Designing a minibinder for a bacterial Toprim domain-containing protein

How can a small protein satisfy an exposed strand edge, cover the greasy side chains beside it and accommodate the arginines among them? This site on a bacterial Toprim domain-containing protein poses that problem to a 74-residue minibinder with three helices and a strand. Every structure and binding effect described here is computed rather than measured.

Target sequence: MPKISISTAINHEAGTTDYSSFLRGTVAVRLHDLCGRPLGYCGRHLYPDNIARWGKWRFPKDFPKGKILYNAHRAESARAKGIVVVECPWAAMRLTQAGMQGVSLLGTSLTSVQTDWLSKAPAVLLMLDGDDPGRKAARSIAQTLCSMTSVFIYNLPDGMEPEDLSDSKLMSIGRDFFFF

Starting binder, the first lead: MKKLDKDQQEDAIEILEQMLEFAKQGFFVDFVAESEEELELFNKLAKKKGFNYKFKTRKENDEALEKFDEEDEN

This is the structural model for those sequences.
Amino acid sequence: MPKISISTAINHEAGTTDYSSFLRGTVAVRLHDLCGRPLGYCGRHLYPDNIARWGKWRFPKDFPKGKILYNAHRAESARAKGIVVVECPWAAMRLTQAGMQGVSLLGTSLTSVQTDWLSKAPAVLLMLDGDDPGRKAARSIAQTLCSMTSVFIYNLPDGMEPEDLSDSKLMSIGRDFFFF
Amino acid sequence: MKKLDKDQQEDAIEILEQMLEFAKQGFFVDFVAESEEELELFNKLAKKKGFNYKFKTRKENDEALEKFDEEDEN
């Protein structure tokens, strides 16, 4: 199976050949396709000046966000018990710490590939960020999925993200929406 | 030149603590330092908080990322 080196994947940005410049000052997070094959890295910026300049999350230019769900390859074994959809990789990892199986859209809308993957879960909980864009995205995603599977929306308080919730709160939410 | 004030340093090290917990759970995450000075700062802060973790230099990160890709090749 062909594998893209991290420097190649990272440097697919137009005109950029140095992946260390792209990820400098970030927590690098490896991205995989739905089958678990490595595709590249994204970066979570730590420094406020970089966040203001580049955004909190930075992806390689033209990265095919719509062809994957972050963490789907790990979450697949729990898909039959239900899937939680979040906006960013950090939230998906936090859900995993709490014993839930979270996947991240890396964006705010579904493609047909992502929709097909999620429709195979008997229940999907949308736990997007507690802001107007997150609430709007949750409603749109639910409209797409509701004819295919059971969809629930958890509305976070204003200004909160899923990773702000404690492990015990996340586990409580999982019990409320999935059968234990 | 100061890049981070005291509150910002605490926020950053908290994020890095979370990163280390994710790595223990098998997630592929790692910190890529901007400079040697920032690396020394974060290693000092980690030691003060009781971390048993040494953040890598830029060169070490680049080498680890390249080696990681090689190990995924069958």

How is recognition affected by F to Q at position 28 and L to F at position 65? The binder's F28, in a loop, touches target R30 and H32, while L65, in helix 3, touches target I6 and Y41.

Predicted recognition improves, and this variant becomes the current lead. Q28 keeps the backbone pairing with target R30 and hydrogen-bonds to H32, while F65 additionally reaches target A28. Either the polar bond or the fuller packing could be responsible.

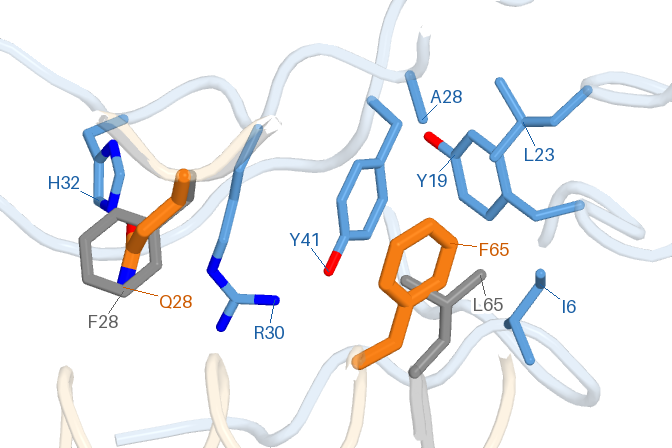
F to Q at position 28 and L to F at position 65, with old side chains gray, new ones orange and target residues, including A28, R30, H32 and Y41, blue. Here and below, any dashes link polar atoms that lie close in one sampled model; a bond that most other predictions lack is treated as absent in the text.

Would skipping K to R at position 2 and D to A at position 62 mean missing a better binder? K2, in a loop, has no steady contact, and D62, in helix 3, grazes target I6 and S7.

No, predicted binding is about the same, and the lead stands. R2 forms a salt bridge with target D49 and a hydrogen bond with N50, and A62 rests on target S7. Exposed polar bonds may barely repay the cost of displacing water.

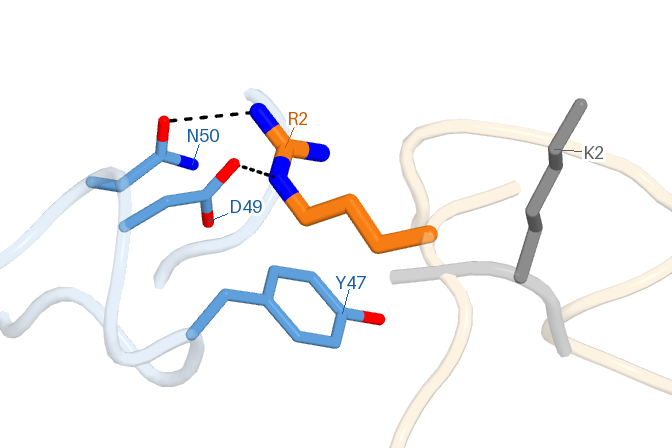
K to R at position 2, with target Y47, D49 and N50.

What is the likely effect of I to P at position 15 and Q to S at position 25, both in helix 1? I15 lies against target R44, L46 and W90. Q25 touches target Q97, and its backbone bonds to target R74.

A loss in binding is predicted. P15 retains only target L46, and S25 scarcely reaches target Q97. Proline probably both covers less surface and strains the helix, though serine may contribute.

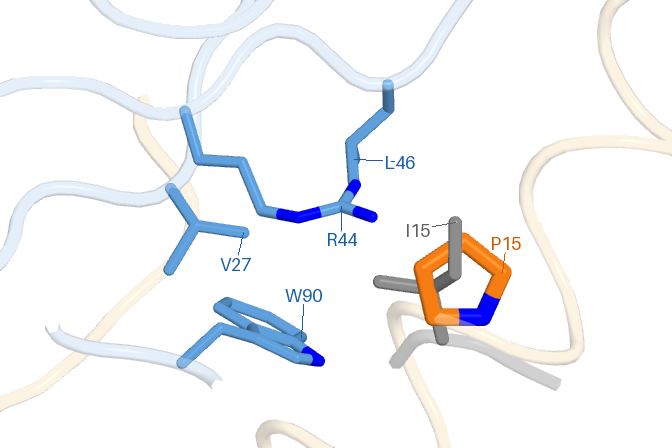
I to P at position 15, with target V27, R44, L46 and W90.

Do E to D at position 21 and F to Y at position 65 leave binding intact? E21, in helix 1, brushes target Q97, and F65 sits against target I6, A28 and Y41.

No, predicted binding is impaired. D21 remains peripheral, while Y65 trades target I6 and A28 for Y19 and L23. The added hydroxyl may suit this greasy patch poorly, or aspartate may weaken the helix.

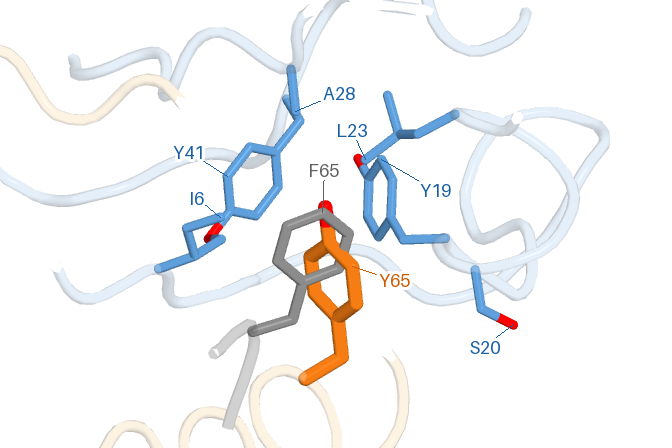
F to Y at position 65, with target I6, Y19, L23, A28 and Y41, the old binder overlaid on the new pose.

True or false: a variant with D to Q at position 62 and E to Q at position 73 matches the current lead? In helix 3, D62 skims target I6 and S7, and E73 forms a salt bridge with target K3.

True, they are predicted to bind about equally, and neither mutation is kept. Q62 meets target I4, and Q73 loses steady contact. The salt bridge near the binder's end may be worth little.

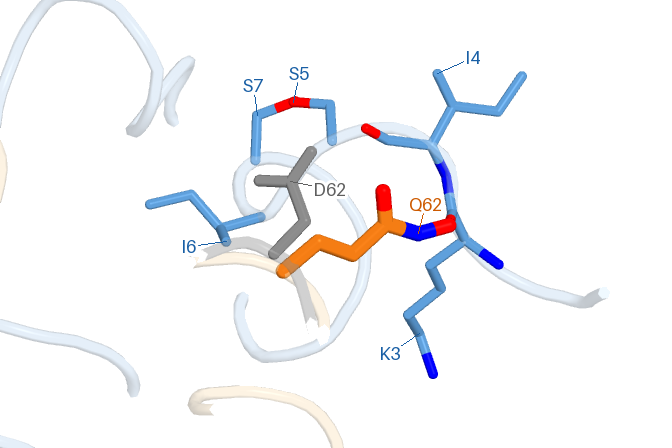
D to Q at position 62, with target K3 through S7.

What happens to recognition with F to D at position 22 and F to Y at position 27? F22, in helix 1, nestles among target W90, M93, R94 and Q97. F27, in the following loop, covers target R74, M93 and T96.

Predicted recognition suffers greatly. The binder cannot be placed reliably, so its new contacts are unknown. Putting a charge where a ring was buried is a plausible cause, but the tyrosine hydroxyl could also interfere.

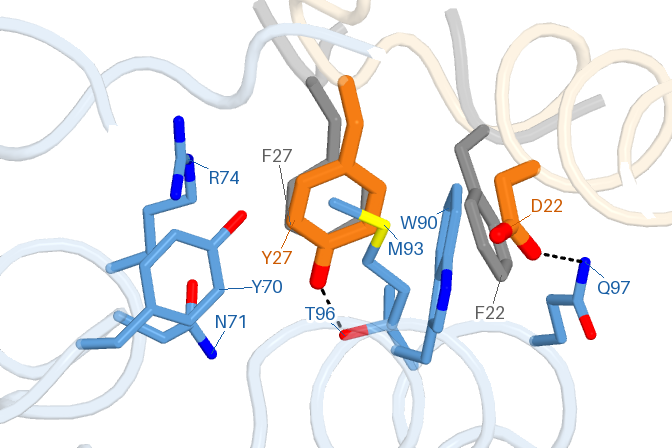
F to D at position 22 and F to Y at position 27, with target R74, W90, M93, T96 and Q97.

Would dropping E to L at position 21 and R to K at position 58 overlook a better binder? E21 grazes target Q97. R58, in helix 3, bonds to the backbone of target S20 and lies against the like-charged target R24.

No, computed binding is similar, so the lead stays. L21 hardly engages the target and K58 has no lasting contact, suggesting that neither position contributes much directly.

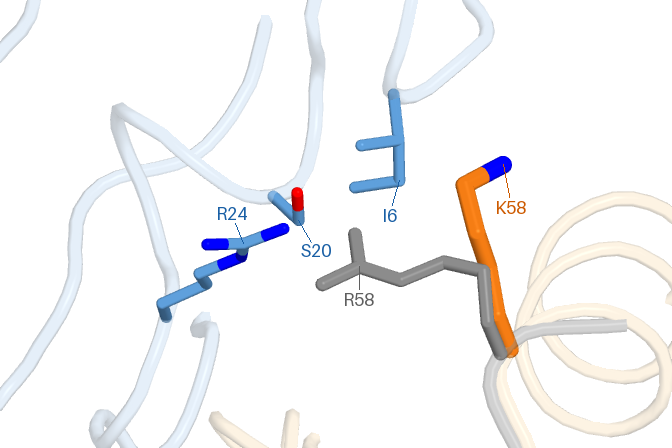
R to K at position 58, with target I6, S20 and R24.

What should follow from Q to L at position 28 and D to E at position 69? Q28 bonds to target R30 and H32. D69, in helix 3, contacts target K3 and I4 and forms a salt bridge with target R30.

No real change in binding is expected, and the variant is set aside. L28 keeps the backbone pairing but loses the bond to target H32, while E69 only brushes target G15 and Y19. The lost bonds seem dispensable, or are offset by new helix 3 contacts with target Y19 and S20.

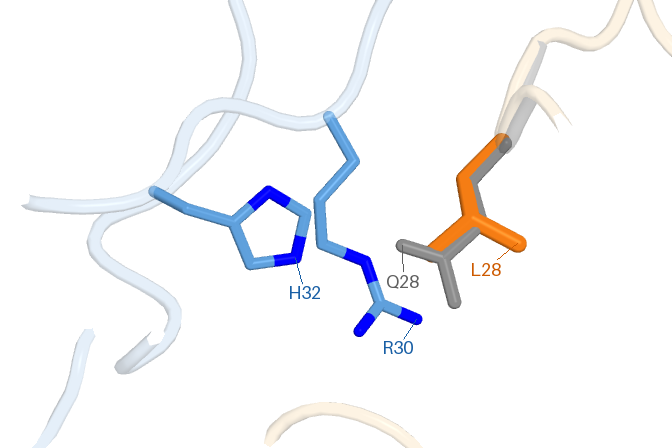
Q to L at position 28, with target R30 and H32.

Does binding hold up after A to V at position 33 and F to K at position 68? A33, in a loop, skims target R24 and G25. F68, in helix 3, presses against target R30 and Y41.

No, modelled binding weakens. V33 stays marginal, K68 finds no steady partner and the binder shifts. Lysine probably substitutes poorly for a ring beside a positively charged arginine, although valine's share is unresolved.

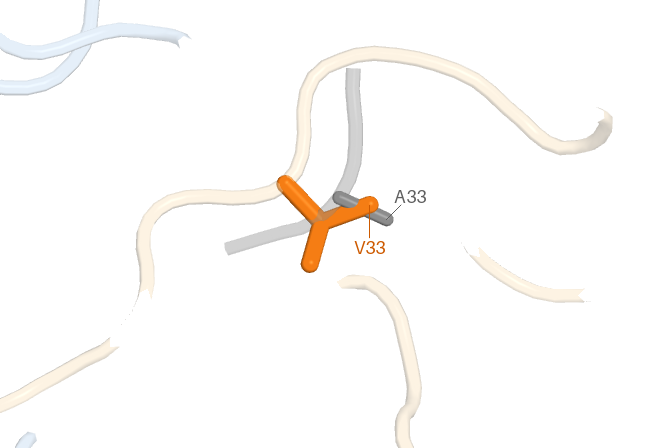
A to V at position 33, the old binder overlaid on the new pose, with no target residue near enough to draw.

True or false: E to L at position 38 with F to D at position 65 leaves binding about equal? E38, in helix 2, touches and hydrogen-bonds to target Y47, and F65 covers target I6, A28 and Y41.

False, the variant is predicted to bind worse. L38 touches target Y47 without the bond, D65 disengages and the pose moves. Losing either the hydrogen bond or the nonpolar cover could explain this.

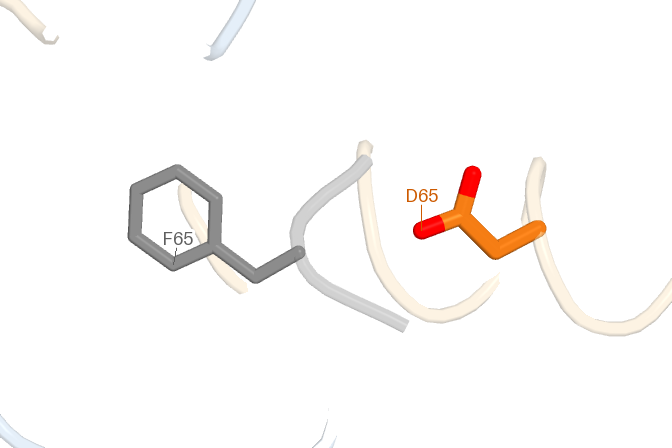
F to D at position 65, the old binder overlaid on the new pose, with no target residue in drawing range.

How does recognition respond to M to I at position 1 and N to Y at position 61? The terminal M1 leans on target Y47, while N61, in helix 3, has no steady contact.

Predicted recognition suffers. Neither new residue holds on to the target. Reduced cover of target Y47 may matter, but the contacts reveal nothing about the new tyrosine's role.

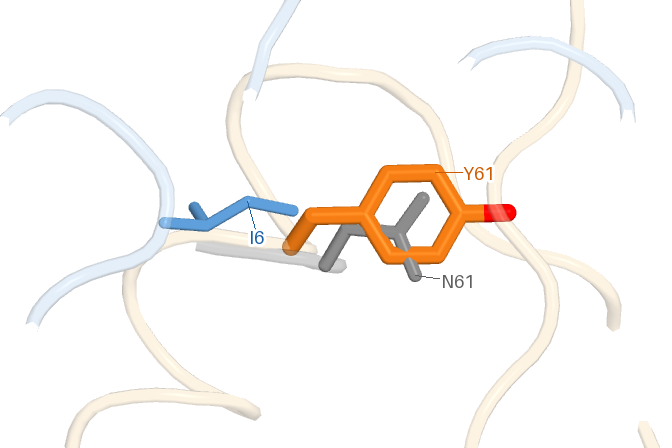
N to Y at position 61, with target I6.

Would omitting Q to L at position 25 and D to L at position 30 forfeit a better binder? Q25 contacts target R74 and Q97, and the strand residue D30 pairs its backbone with target A28.

No, predicted binding declines. L25 still touches target Q97, and L30 keeps the pairing and adds target I6. However, the binder shifts, and its F31 leaves target G25 and T26, suggesting a less well seated strand.

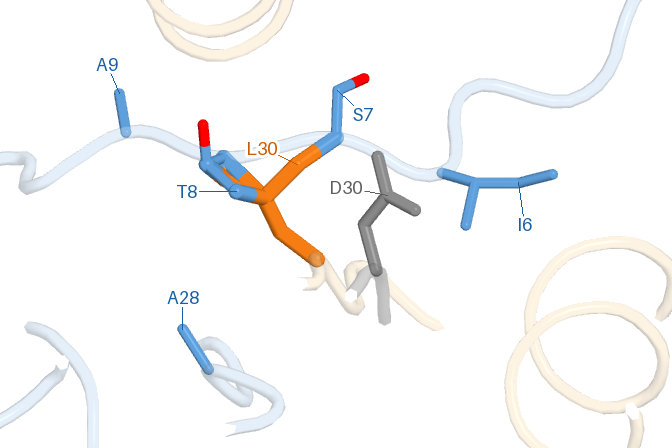
D to L at position 30, with target I6 through A9 and A28.

What is the likely result of F to A at position 65 and D to T at position 72? F65 contacts target I6, A28 and Y41. D72, further along helix 3, forms a salt bridge with target R30, bonds to H32 and touches P38.

Binding is expected to fall. A65 merely grazes target I4, T72 loses contact, and binder F68 leaves target R30 and Y41. Together, the mutations probably loosen helix 3 from the target.

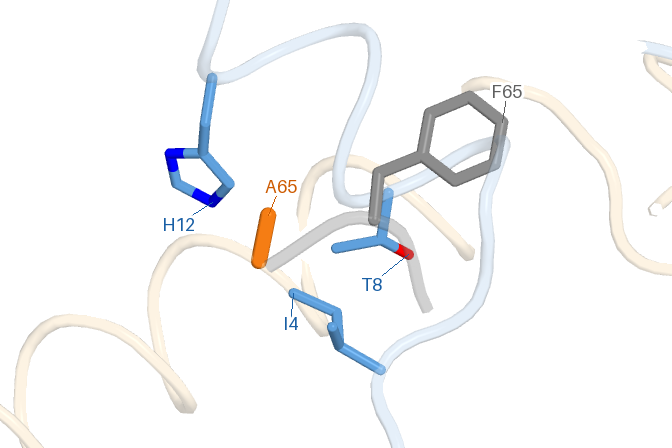
F to A at position 65, with target I4, T8 and H12, the old binder overlaid on the new pose.

Is binding preserved with E to L at position 38 and D to S at position 69? E38 bonds to target Y47, and D69 engages target K3, I4 and R30.

No, predicted binding is severely impaired. L38 only rests against target Y47, and S69 has no steady partner. Glutamate at position 69 gave up the same contacts without evident cost, so the lost salt bridge seems an insufficient explanation. Both variants carrying L38 fare worse, though neither isolates it.

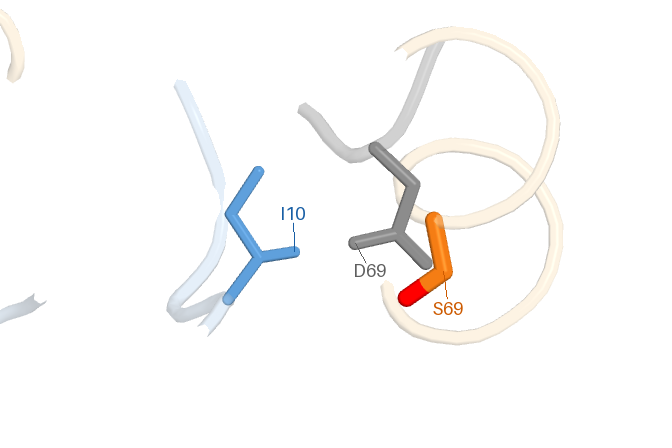
D to S at position 69, with target I10, the old binder overlaid on the new pose.

True or false: L to I at position 16 with M to F at position 19 binds much like the current lead? In helix 1, L16 touches target L46 and M19 touches target V27.

True, computed binding is about equal, and the lead is unchanged. Both contacts persist, and F19 also reaches target W90. These positions appear to accept other hydrophobic shapes.

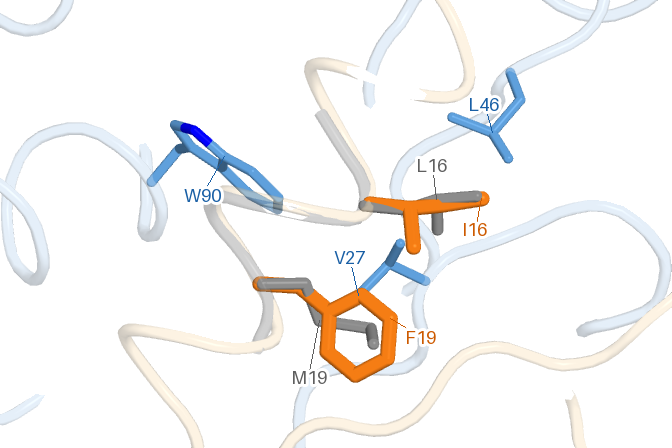
L to I at position 16 and M to F at position 19, with target V27, L46 and W90.

What do I to M at position 15 and D to E at position 62 do to recognition? I15 covers target R44, L46 and W90, while D62 brushes target I6 and S7.

Predicted recognition looks essentially the same, so neither is carried forward. M15 keeps the same partners, and E62 has no steady one. Unlike proline, methionine presumably preserves both the helix and its greasy face.

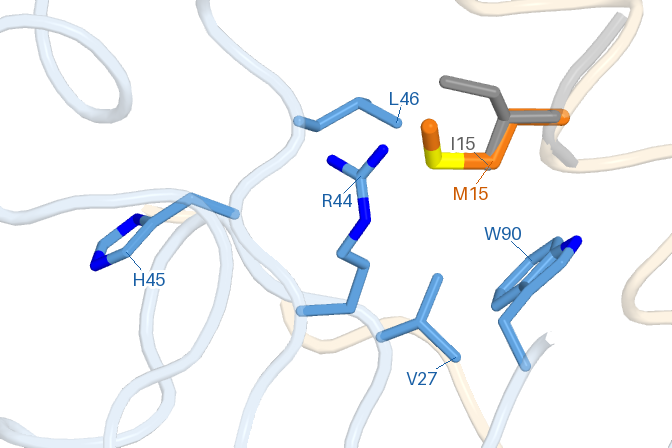
I to M at position 15, with target V27, R44, L46 and W90.

Would passing over F to V at position 27 and Q to E at position 28 mean losing a better binder? F27 spans target R74, M93 and T96, and Q28 bonds to target R30 and H32.

No, predicted binding declines sharply. V27 reaches only target M93, the pose shifts, and binder I15 leaves target R44 and W90. E28 gains a salt bridge with target R30, which apparently cannot make up for the missing ring.

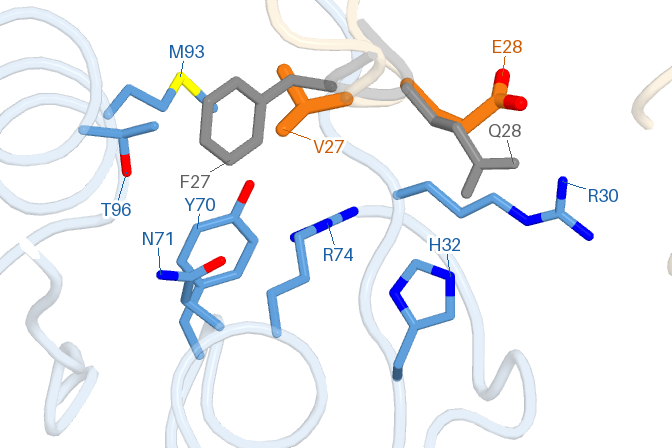
F to V at position 27 and Q to E at position 28, with target R30, H32, R74, M93 and T96.

What is the likely effect of L to V at position 20, in helix 1, and E to R at position 70, in helix 3? Neither old residue steadily touches the target.

A gain in binding is predicted, and this variant becomes the current lead. V20 and R70 also lack steady contacts, so the cause is unclear and perhaps indirect. Target R74 now bonds to binder Q28 instead of the backbone at positions 25 and 26, binder D62 bonds to target S20, and binder F65 gains target Y19.

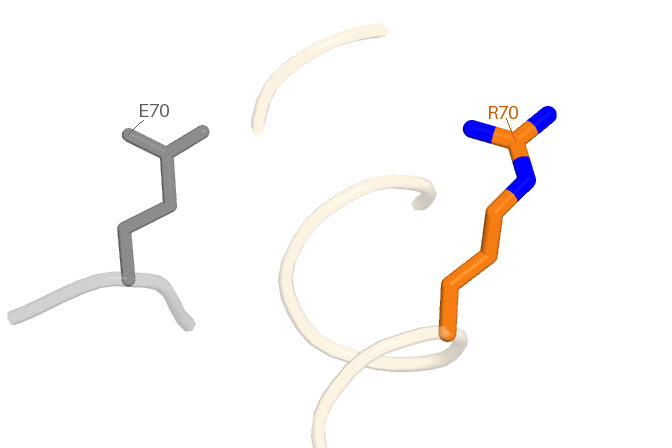
E to R at position 70, the old binder overlaid on the new pose, with no target residue close enough to show.

This lead is the best design overall, carrying V20, Q28, F65 and R70. It is predicted to bind far better than the starting binder, and its interface is modelled with confidence.

Final sequence: MKKLDKDQQEDAIEILEQMVEFAKQGFQVDFVAESEEELELFNKLAKKKGFNYKFKTRKENDEAFEKFDREDEN

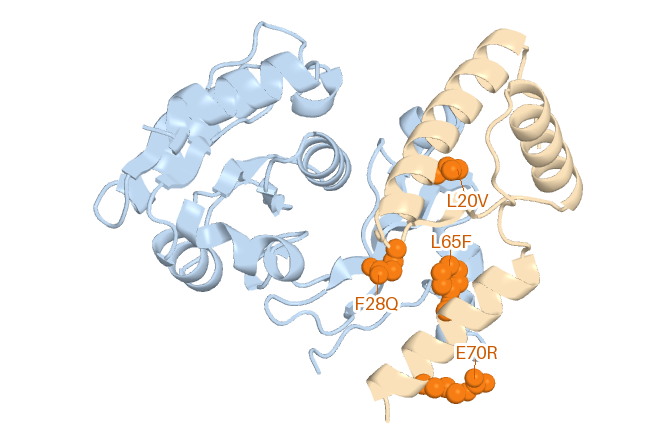
The final complex, with the target pale blue, the binder pale orange and side chains that differ from the start as orange spheres.

The predictions favor a binder whose backbone at positions 28, 30 and 32 pairs with the target's strand, with hydrophobic packing on either side. On one side, binder F22 and F27 cover the region around target M93, while helix-compatible nonpolar residues at 15, 16 and 19 meet target V27, L46 and W90. On the other, binder F65 and F68 gather around target Y41. Glutamate at 38 appears to suit target Y47, and glutamine at 28 offers a hydrogen bond, though leucine seems tolerated. Binder positions 58 and 62 look permissive.

Because the mutations come in pairs, individual assignments remain inferences. The predictions argue against replacing the four phenylalanines named above with small or charged residues, placing proline in helix 1, or putting leucine at 30 or 38. They favor preserving aromatic packing and strand pairing over adding salt bridges at the rim.